The target is a bacterial short-chain dehydrogenase/reductase. Its binding site combines a beta strand with neighbouring helices and loops.

Target sequence: MRAQRSGTVMNITSMGGKIYTPLGAWYHGTKFALEAISDCLRLEVEPFGIDVVVIEPGGIKTEWADIAAAKLLDVSGHGAYAKQAEAMADSMVGESSRKRQSSPQMIADTIAQAVSAHRPKTRYAVGFGAKPMICIRRLLSDRLFDRFMRMATGISRQSQ

The starting design, a 64-residue minibinder: DEHHVIINFDDGDFGQSGLRRLVVNLLRALRRLLRRHSDKDSRRRRRRIREAMRELRRLLARLA

The predicted pose of the binder on its target:
């Protein structure tokens, strides 16, 4: 007996699956991989009536930024790159950054939209900075994006 | 009609307590959406939102 079922798989990634930052190699590598896995899964399960949706939040309020900054300082804050690690950690948890974080309500609204839609989008960029940063990454060359990112995170000074 | 919802988070991003707090806040927000947007023509939407909440409650139970 063949059961006909439909479903929605939602993978919560990050705008960090589209853009990259200094000292974020493992984080961004993980998120880029999840983006690719989601795309492959979408192709594979389409014939079964299953939608695969990627939700790409910007900053998530409070806990994520604090955890990531602490991990960055733990790994990089004691070595040759200590000043750069501190600048990057400060950019992640500073007063301005906290005001720019996505709320859980924005993510919940997106979840509700995606599960309710007849044909959901394959991706939803959500919250502060997500859409503009993803757009900028698509438009700029690697070198221009690198300059932009070093300026935005304060990692522009040479260690000499 | 059954509509199964799966929601995946990367546990490494949040730590277990951070993910737990996010899931609680998501459930609270989705409950508000159900109350606020209870249109008669939205039965399918409400059913789908309840399935997402069911998945989040399952996840929350695993984080306890």
């Amino acid at each position: 007996m063949r059961a006909q079922r439909s479903g929605t798989v939602m993978n919560i990634t990050s705008m960090g699956g589209k853009i990259y930052t200094p000292l974020g190699a493992w984080y961004h590598g993980t998120k880029f991989a999840l983006e690719a896995i989601s795309d492959c899964l979408r192709l594979e399960v389409e014939p079964f009536g299953i939608d695969v949706v990627v939700i790409e939040p910007g900053g998530i309020k409070t806990e994520w930024a604090d955890i990531a900054a602490a991990k960055l300082l733990d790994v990089s804050g004691h070595g040759a790159y200590a000043k750069q690690a501190e600048a990057m950690a400060d950019s992640m948890v500073g007063e301005s950054s906290r005001k720019r974080q996505s709320s859980p309500q924005m993510i919940a609204d997106t979840i509700a939209q995606a599960v309710s839609a007849h044909r959901p989008k394959t991706r939803y960029a959500v919250g502060f900075g997500a859409k503009p940063m993803i757009c900028i990454r698509r438009l700029l060359s690697d070198r221009l994006f690198d300059r932009f990112m070093r300026m935005a995170t304060g990692i522009s000074r040479q260690s000499q | 009609d059954e509509h199964h919802v799966i929601i995946n988070f990367d546990d490494g991003d949040f730590g277990q307590s951070g993910l737990r707090r996010l899931v609680v806040n998501l459930l609270r927000a989705l409950r508000r959406l159900l109350r606020r947007h209870s249109d008669k023509d939205s039965r399918r939407r409400r059913r789908r939102i309840r399935e997402a909440m069911r998945e989040l409650r399952r996840l929350l139970a695993r984080l306890a």

The binder's strand pairs with the target backbone from S6 to I12, while two binder helices cover the target helix running from P104 to S116. All structures and outcomes here come from computer models of the complex, not from measurement. Each mutation is made in the binder, on the best design so far.

Does R to P at position 48, where arginine touches target V115 and hydrogen-bonds to its backbone, leave binding unaffected? No, predicted binding drops. Proline only grazes V115, and binder R44 loses its hydrogen bond to the backbone of target S116. Proline cannot donate a hydrogen bond and probably disturbs the binder's second helix.

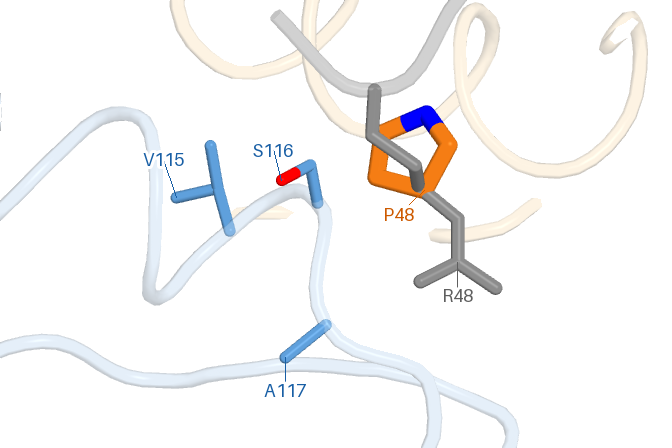
R to P at position 48 near target V115, S116 and A117, with the old side chain gray, the new one orange and target residues blue. Here and below, any dashes link polar atoms that lie close in one sampled model; the discussion ignores those that don't recur across predictions.

Binder I7 rests against target M10 and I12. Does I to N at position 7 undermine the interface? Yes, predicted binding falls sharply, and no reliable binding arrangement emerges. A polar amide likely suits these greasy neighbours poorly.

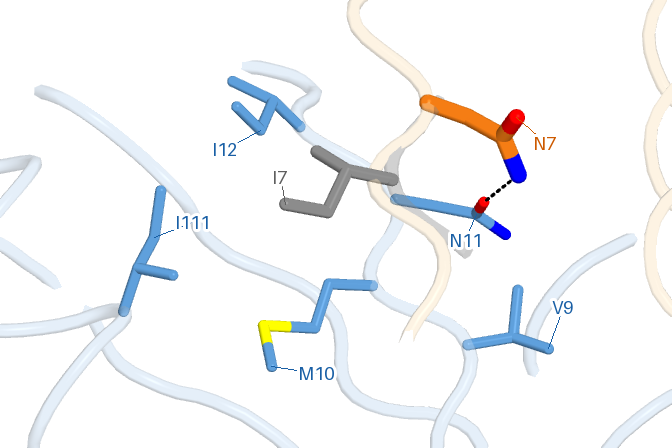
I to N at position 7, near target M10, I12 and I111.

Does R to W at position 48, replacing the arginine that bonds to target V115, strengthen or weaken the complex? It greatly weakens the predicted complex, leaving the binder's placement uncertain. Like proline, tryptophan lacks arginine's flexible reach and charged tip, which may be needed at the end of the target helix.

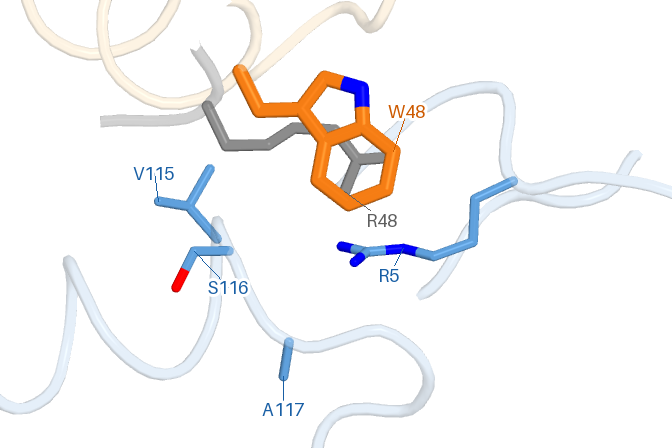
R to W at position 48, near target R5, V115, S116 and A117.

Binder A52 only brushes target I111 and V115. Which way does binding move with A to F at position 52? Downward, in the prediction. Phenylalanine reaches V115, but the binder shifts. Its F14 and L22 gain contacts, while its strand loses a backbone bond to target S6 and packing against V9 and M10. The ring seems too large to fit without disturbing the strand.

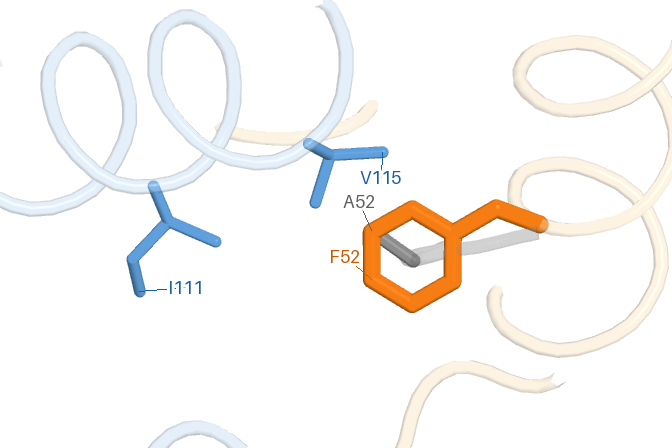
A to F at position 52, near target I111 and V115.

Binder V5 leans on target V115. How does the variant with V to S at position 5 compare with the best design so far? It is predicted to bind far more weakly. Serine leaves V115 and scarcely reaches target T8, and other contacts are both gained and lost. Valine probably helps by favoring a strand and offering a nonpolar surface to the target helix.

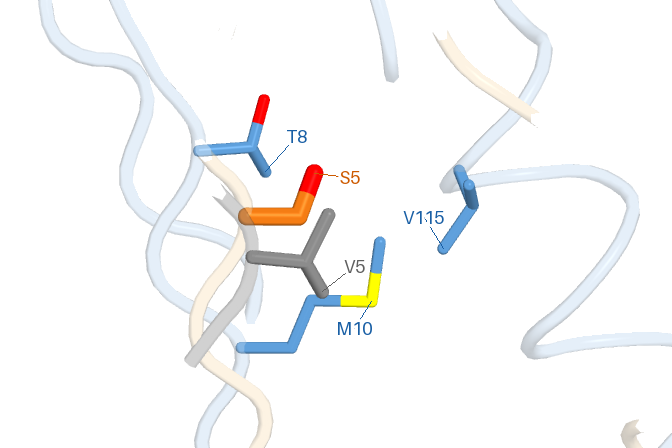
V to S at position 5, near target T8, M10 and V115.

Binder H3 hydrogen-bonds to target S6 and T8 and lies against S6 and G7. Is binding unchanged by H to S at position 3? No, it is expected to drop. Serine makes only faint contact with S6, and the binder's strand loses some packing, although its first helix gains some. Serine is likely too short to stand in for the ring.

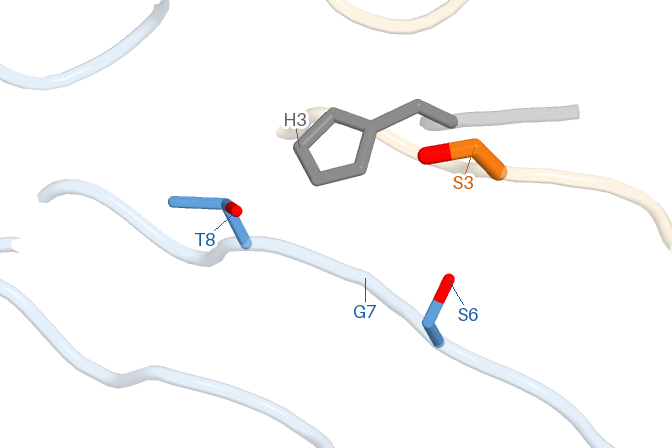
H to S at position 3, near target S6, G7 and T8.

Does I to T at position 7 undermine what isoleucine achieves against target M10 and I12? Yes, modelled binding is much weaker, with no dependable placement of the binder. Threonine keeps the branched shape that strands favor, so this result and the asparagine one suggest that nonpolar bulk matters here.

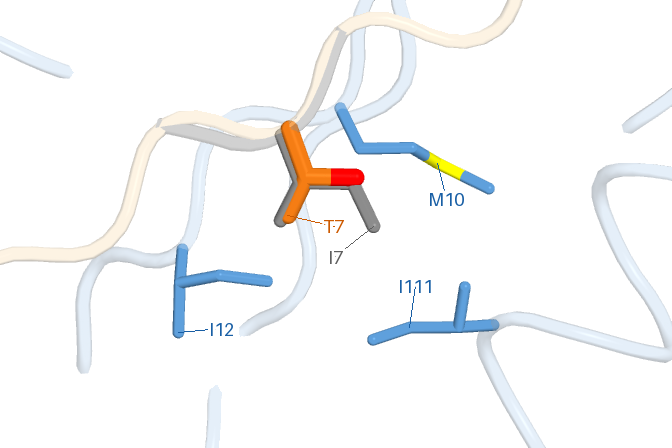
I to T at position 7, near target M10, I12 and I111.

Does A to M at position 52, where alanine sits just beside target I111 and V115, strengthen or weaken the complex? The predicted complex is much weaker, and too uncertain for its contacts to be read. Together with phenylalanine, this suggests that space is limited, though it does not explain why methionine fares worse.

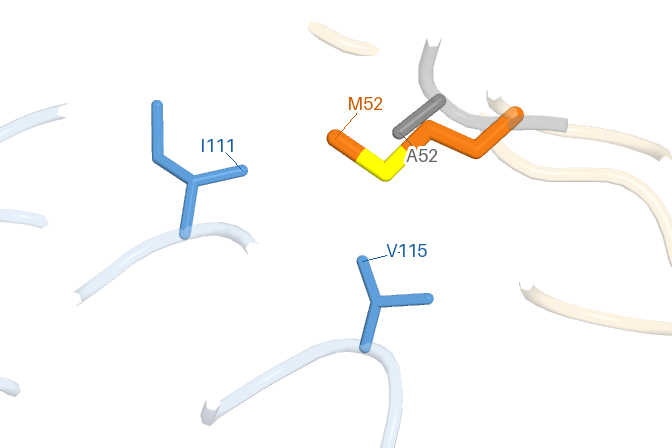
A to M at position 52, near target I111 and V115.

Binder H4 hydrogen-bonds to target R5 and pairs with the backbone of S6 and T8. Where does H to L at position 4 take binding? Predicted binding goes down. The backbone pairing survives, but the R5 bond disappears and packing rearranges, with binder I7 losing target I12. A polar side chain may be a better neighbour for that arginine.

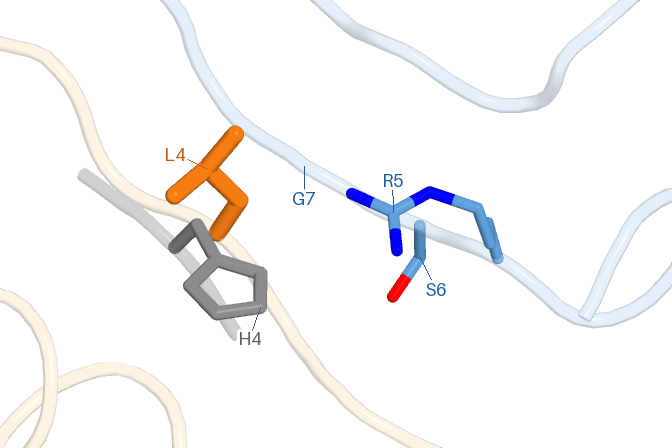
H to L at position 4, near target R5, S6 and G7.

Binder N25, in the first helix, touches target P104. How does the variant with N to L at position 25 bind by comparison? It is predicted to bind more tightly and becomes the best design so far. Leucine contacts target P104 and Q105, binder L22 gains target I107 and A108, and binder L26 gains target I111. Binder H3, V5 and I6 give up some contacts. Similar shifts occur in weaker variants, so the likelier cause is leucine itself, which favors a helix and suits proline's nonpolar ring.

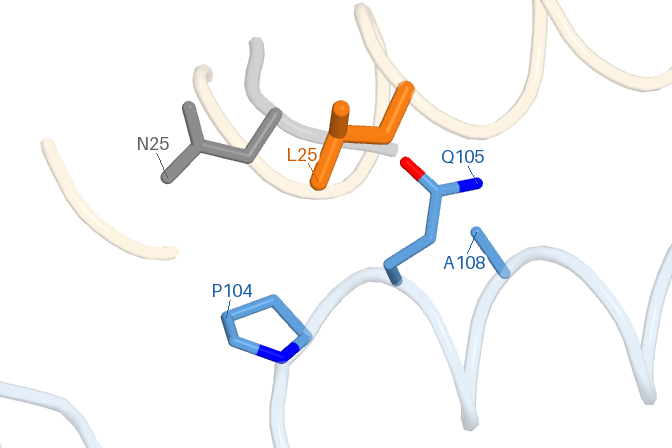
N to L at position 25, near target P104, Q105 and A108.

With L25 carried forward, is it true that E to Y at position 2, where glutamate hardly reaches target S6, leaves binding unaffected? Yes, predicted binding is essentially the same, and the mutation is not kept. Tyrosine makes equally little contact, although binder R48 gains a bond to the backbone of target A117. This loop position seems peripheral.

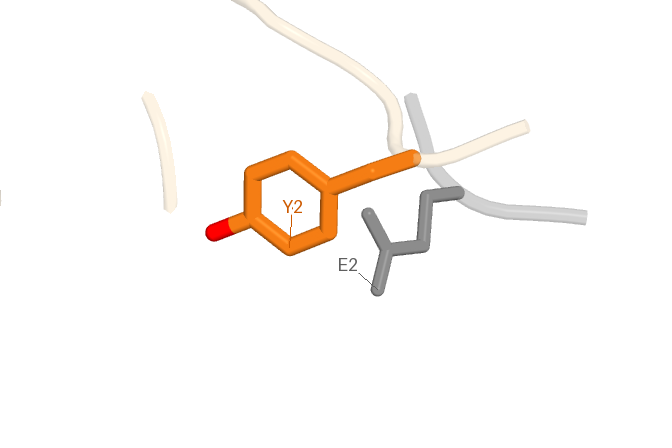
E to Y at position 2, with no target residue close enough to be drawn.

Binder H4 now holds target S6 and T8 through backbone bonds alone. Does H to E at position 4 undermine the design? No, it keeps pace in the prediction, but is not adopted. Glutamate preserves the pairing and forms a salt bridge with target R5, while binder H3 and R48 gain hydrogen bonds. Competition from water may explain why these add so little.

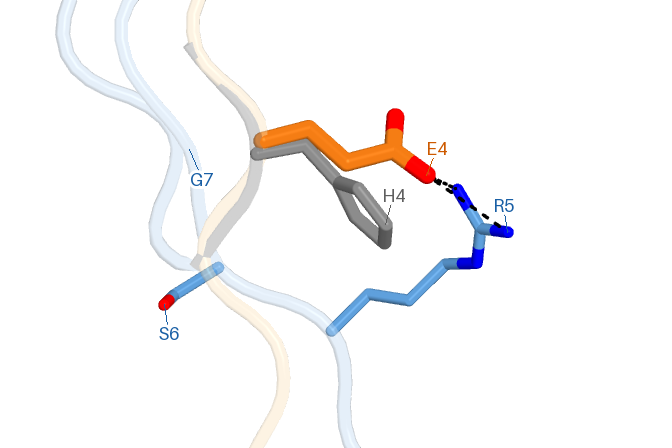
H to E at position 4, near target R5, S6 and G7.

Binder F9, just beyond the strand, lies against target I12. Does F to A at position 9 strengthen or weaken the complex? It weakens the modelled complex. Alanine still touches I12 and the binder's strand regains some packing, but binder L30 and A52 lose target V115, and binder S17 loses a bond to target E63. The large ring may help position the binder's helices.

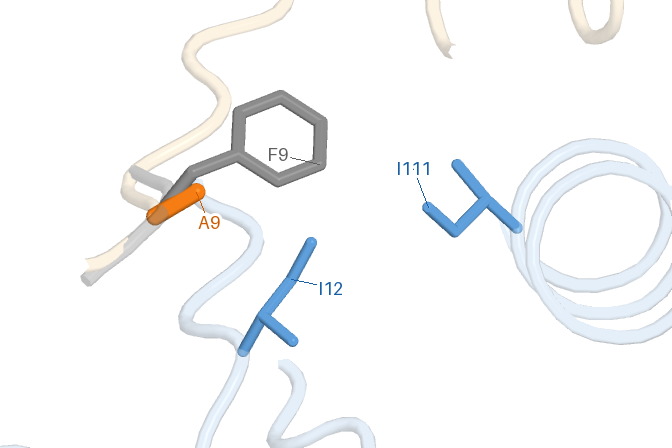
F to A at position 9, near target I12 and I111.

Binder L33, in the first helix, contacts target A112. Which direction does binding move with L to E at position 33? Predicted binding moves upward, and this mutation is carried forward. Glutamate keeps the A112 contact and both touches and hydrogen-bonds to target S116, while binder R48 bonds to the backbone of target A117. Glutamate's carbon stem probably preserves the packing while its tip accepts a bond from serine.

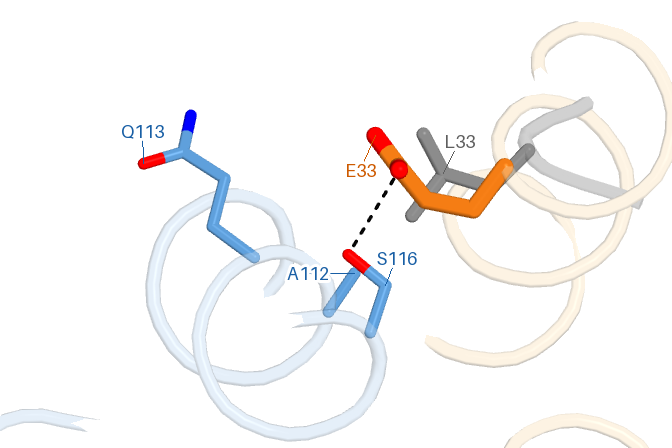
L to E at position 33, near target A112, Q113 and S116.

With L25 and E33 in place, binder E2 still only skims target S6. How does E to Y at position 2 compare now? It is predicted to bind about as well as the best design so far and is set aside. Tyrosine forms a backbone hydrogen bond with S6, but a bond so near the chain's end may fray too easily to matter.

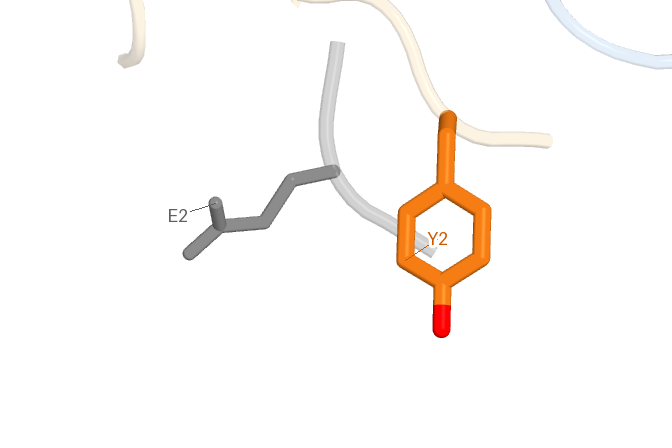
E to Y at position 2, with no target residue within drawing range.

Is binding on this background unaffected by H to E at position 4, where histidine pairs with target S6 and T8? Yes, computed binding is about level, so histidine stays. The backbone bonds persist, no salt bridge to target R5 appears this time, and binder N8 loses its packing against target N11. Either polar residue seems able to support the pairing.

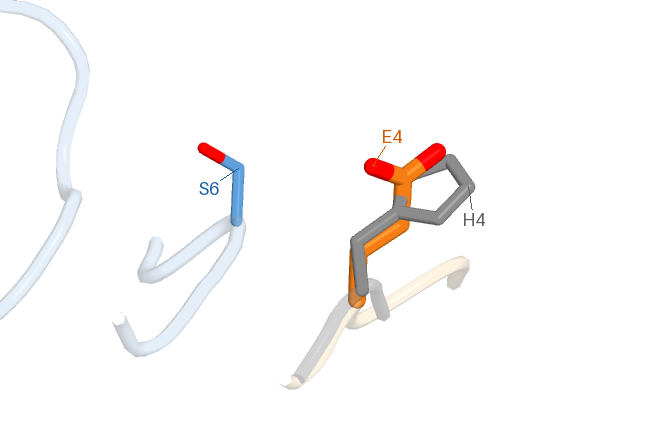
H to E at position 4, near target S6.

Binder S17, in the first helix, has no lasting target contact in this design. Does S to A at position 17 undermine binding? No, predicted binding holds steady, and serine is retained. Alanine makes no lasting contact either, suggesting that the hydroxyl contributes little.

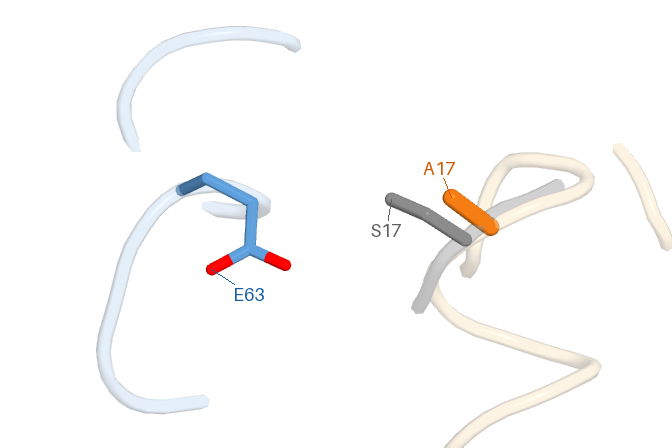
S to A at position 17, near target E63.

The best design overall carries N to L at position 25 and L to E at position 33. It is predicted to bind better than the start, with a confidently modelled interface.

Its sequence: DEHHVIINFDDGDFGQSGLRRLVVLLLRALRRELRRHSDKDSRRRRRRIREAMRELRRLLARLA

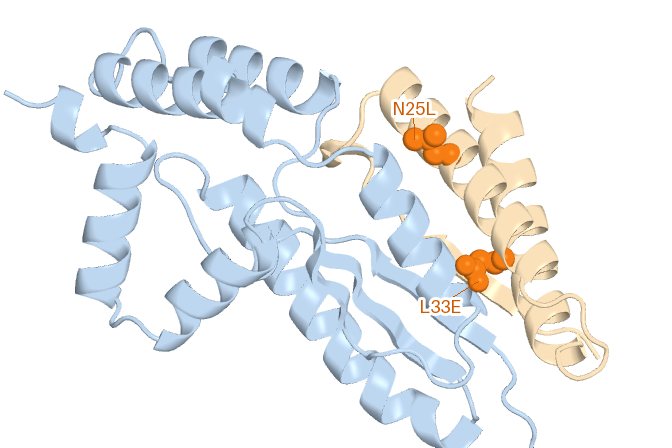
The whole final complex, with the target pale blue, the binder pale orange and the changed side chains, L25 and E33, as orange spheres.

The predictions favor a binder whose positions 4, 6 and 8 pair with the target backbone from S6 to I12. In and around that strand, they favor histidine at 3, a polar residue at 4, nonpolar valine and isoleucine at 5 and 7, and a large ring at 9 beside target I12. Binder D10 and D13 form salt bridges with target K31, though no variant tests them.

Along the target helix, the favored design places leucines at 22, 25, 26 and 30 over the surface from target P104 to V115. Polar partners take over at the helix's end, with binder E33 bonding to target S116 and binder R48 to the nearby backbone. The predictions argue against polar replacements at 5 and 7, small side chains at 3 and 9, leucine at 4, bulk at 52, and giving up the arginine at 48.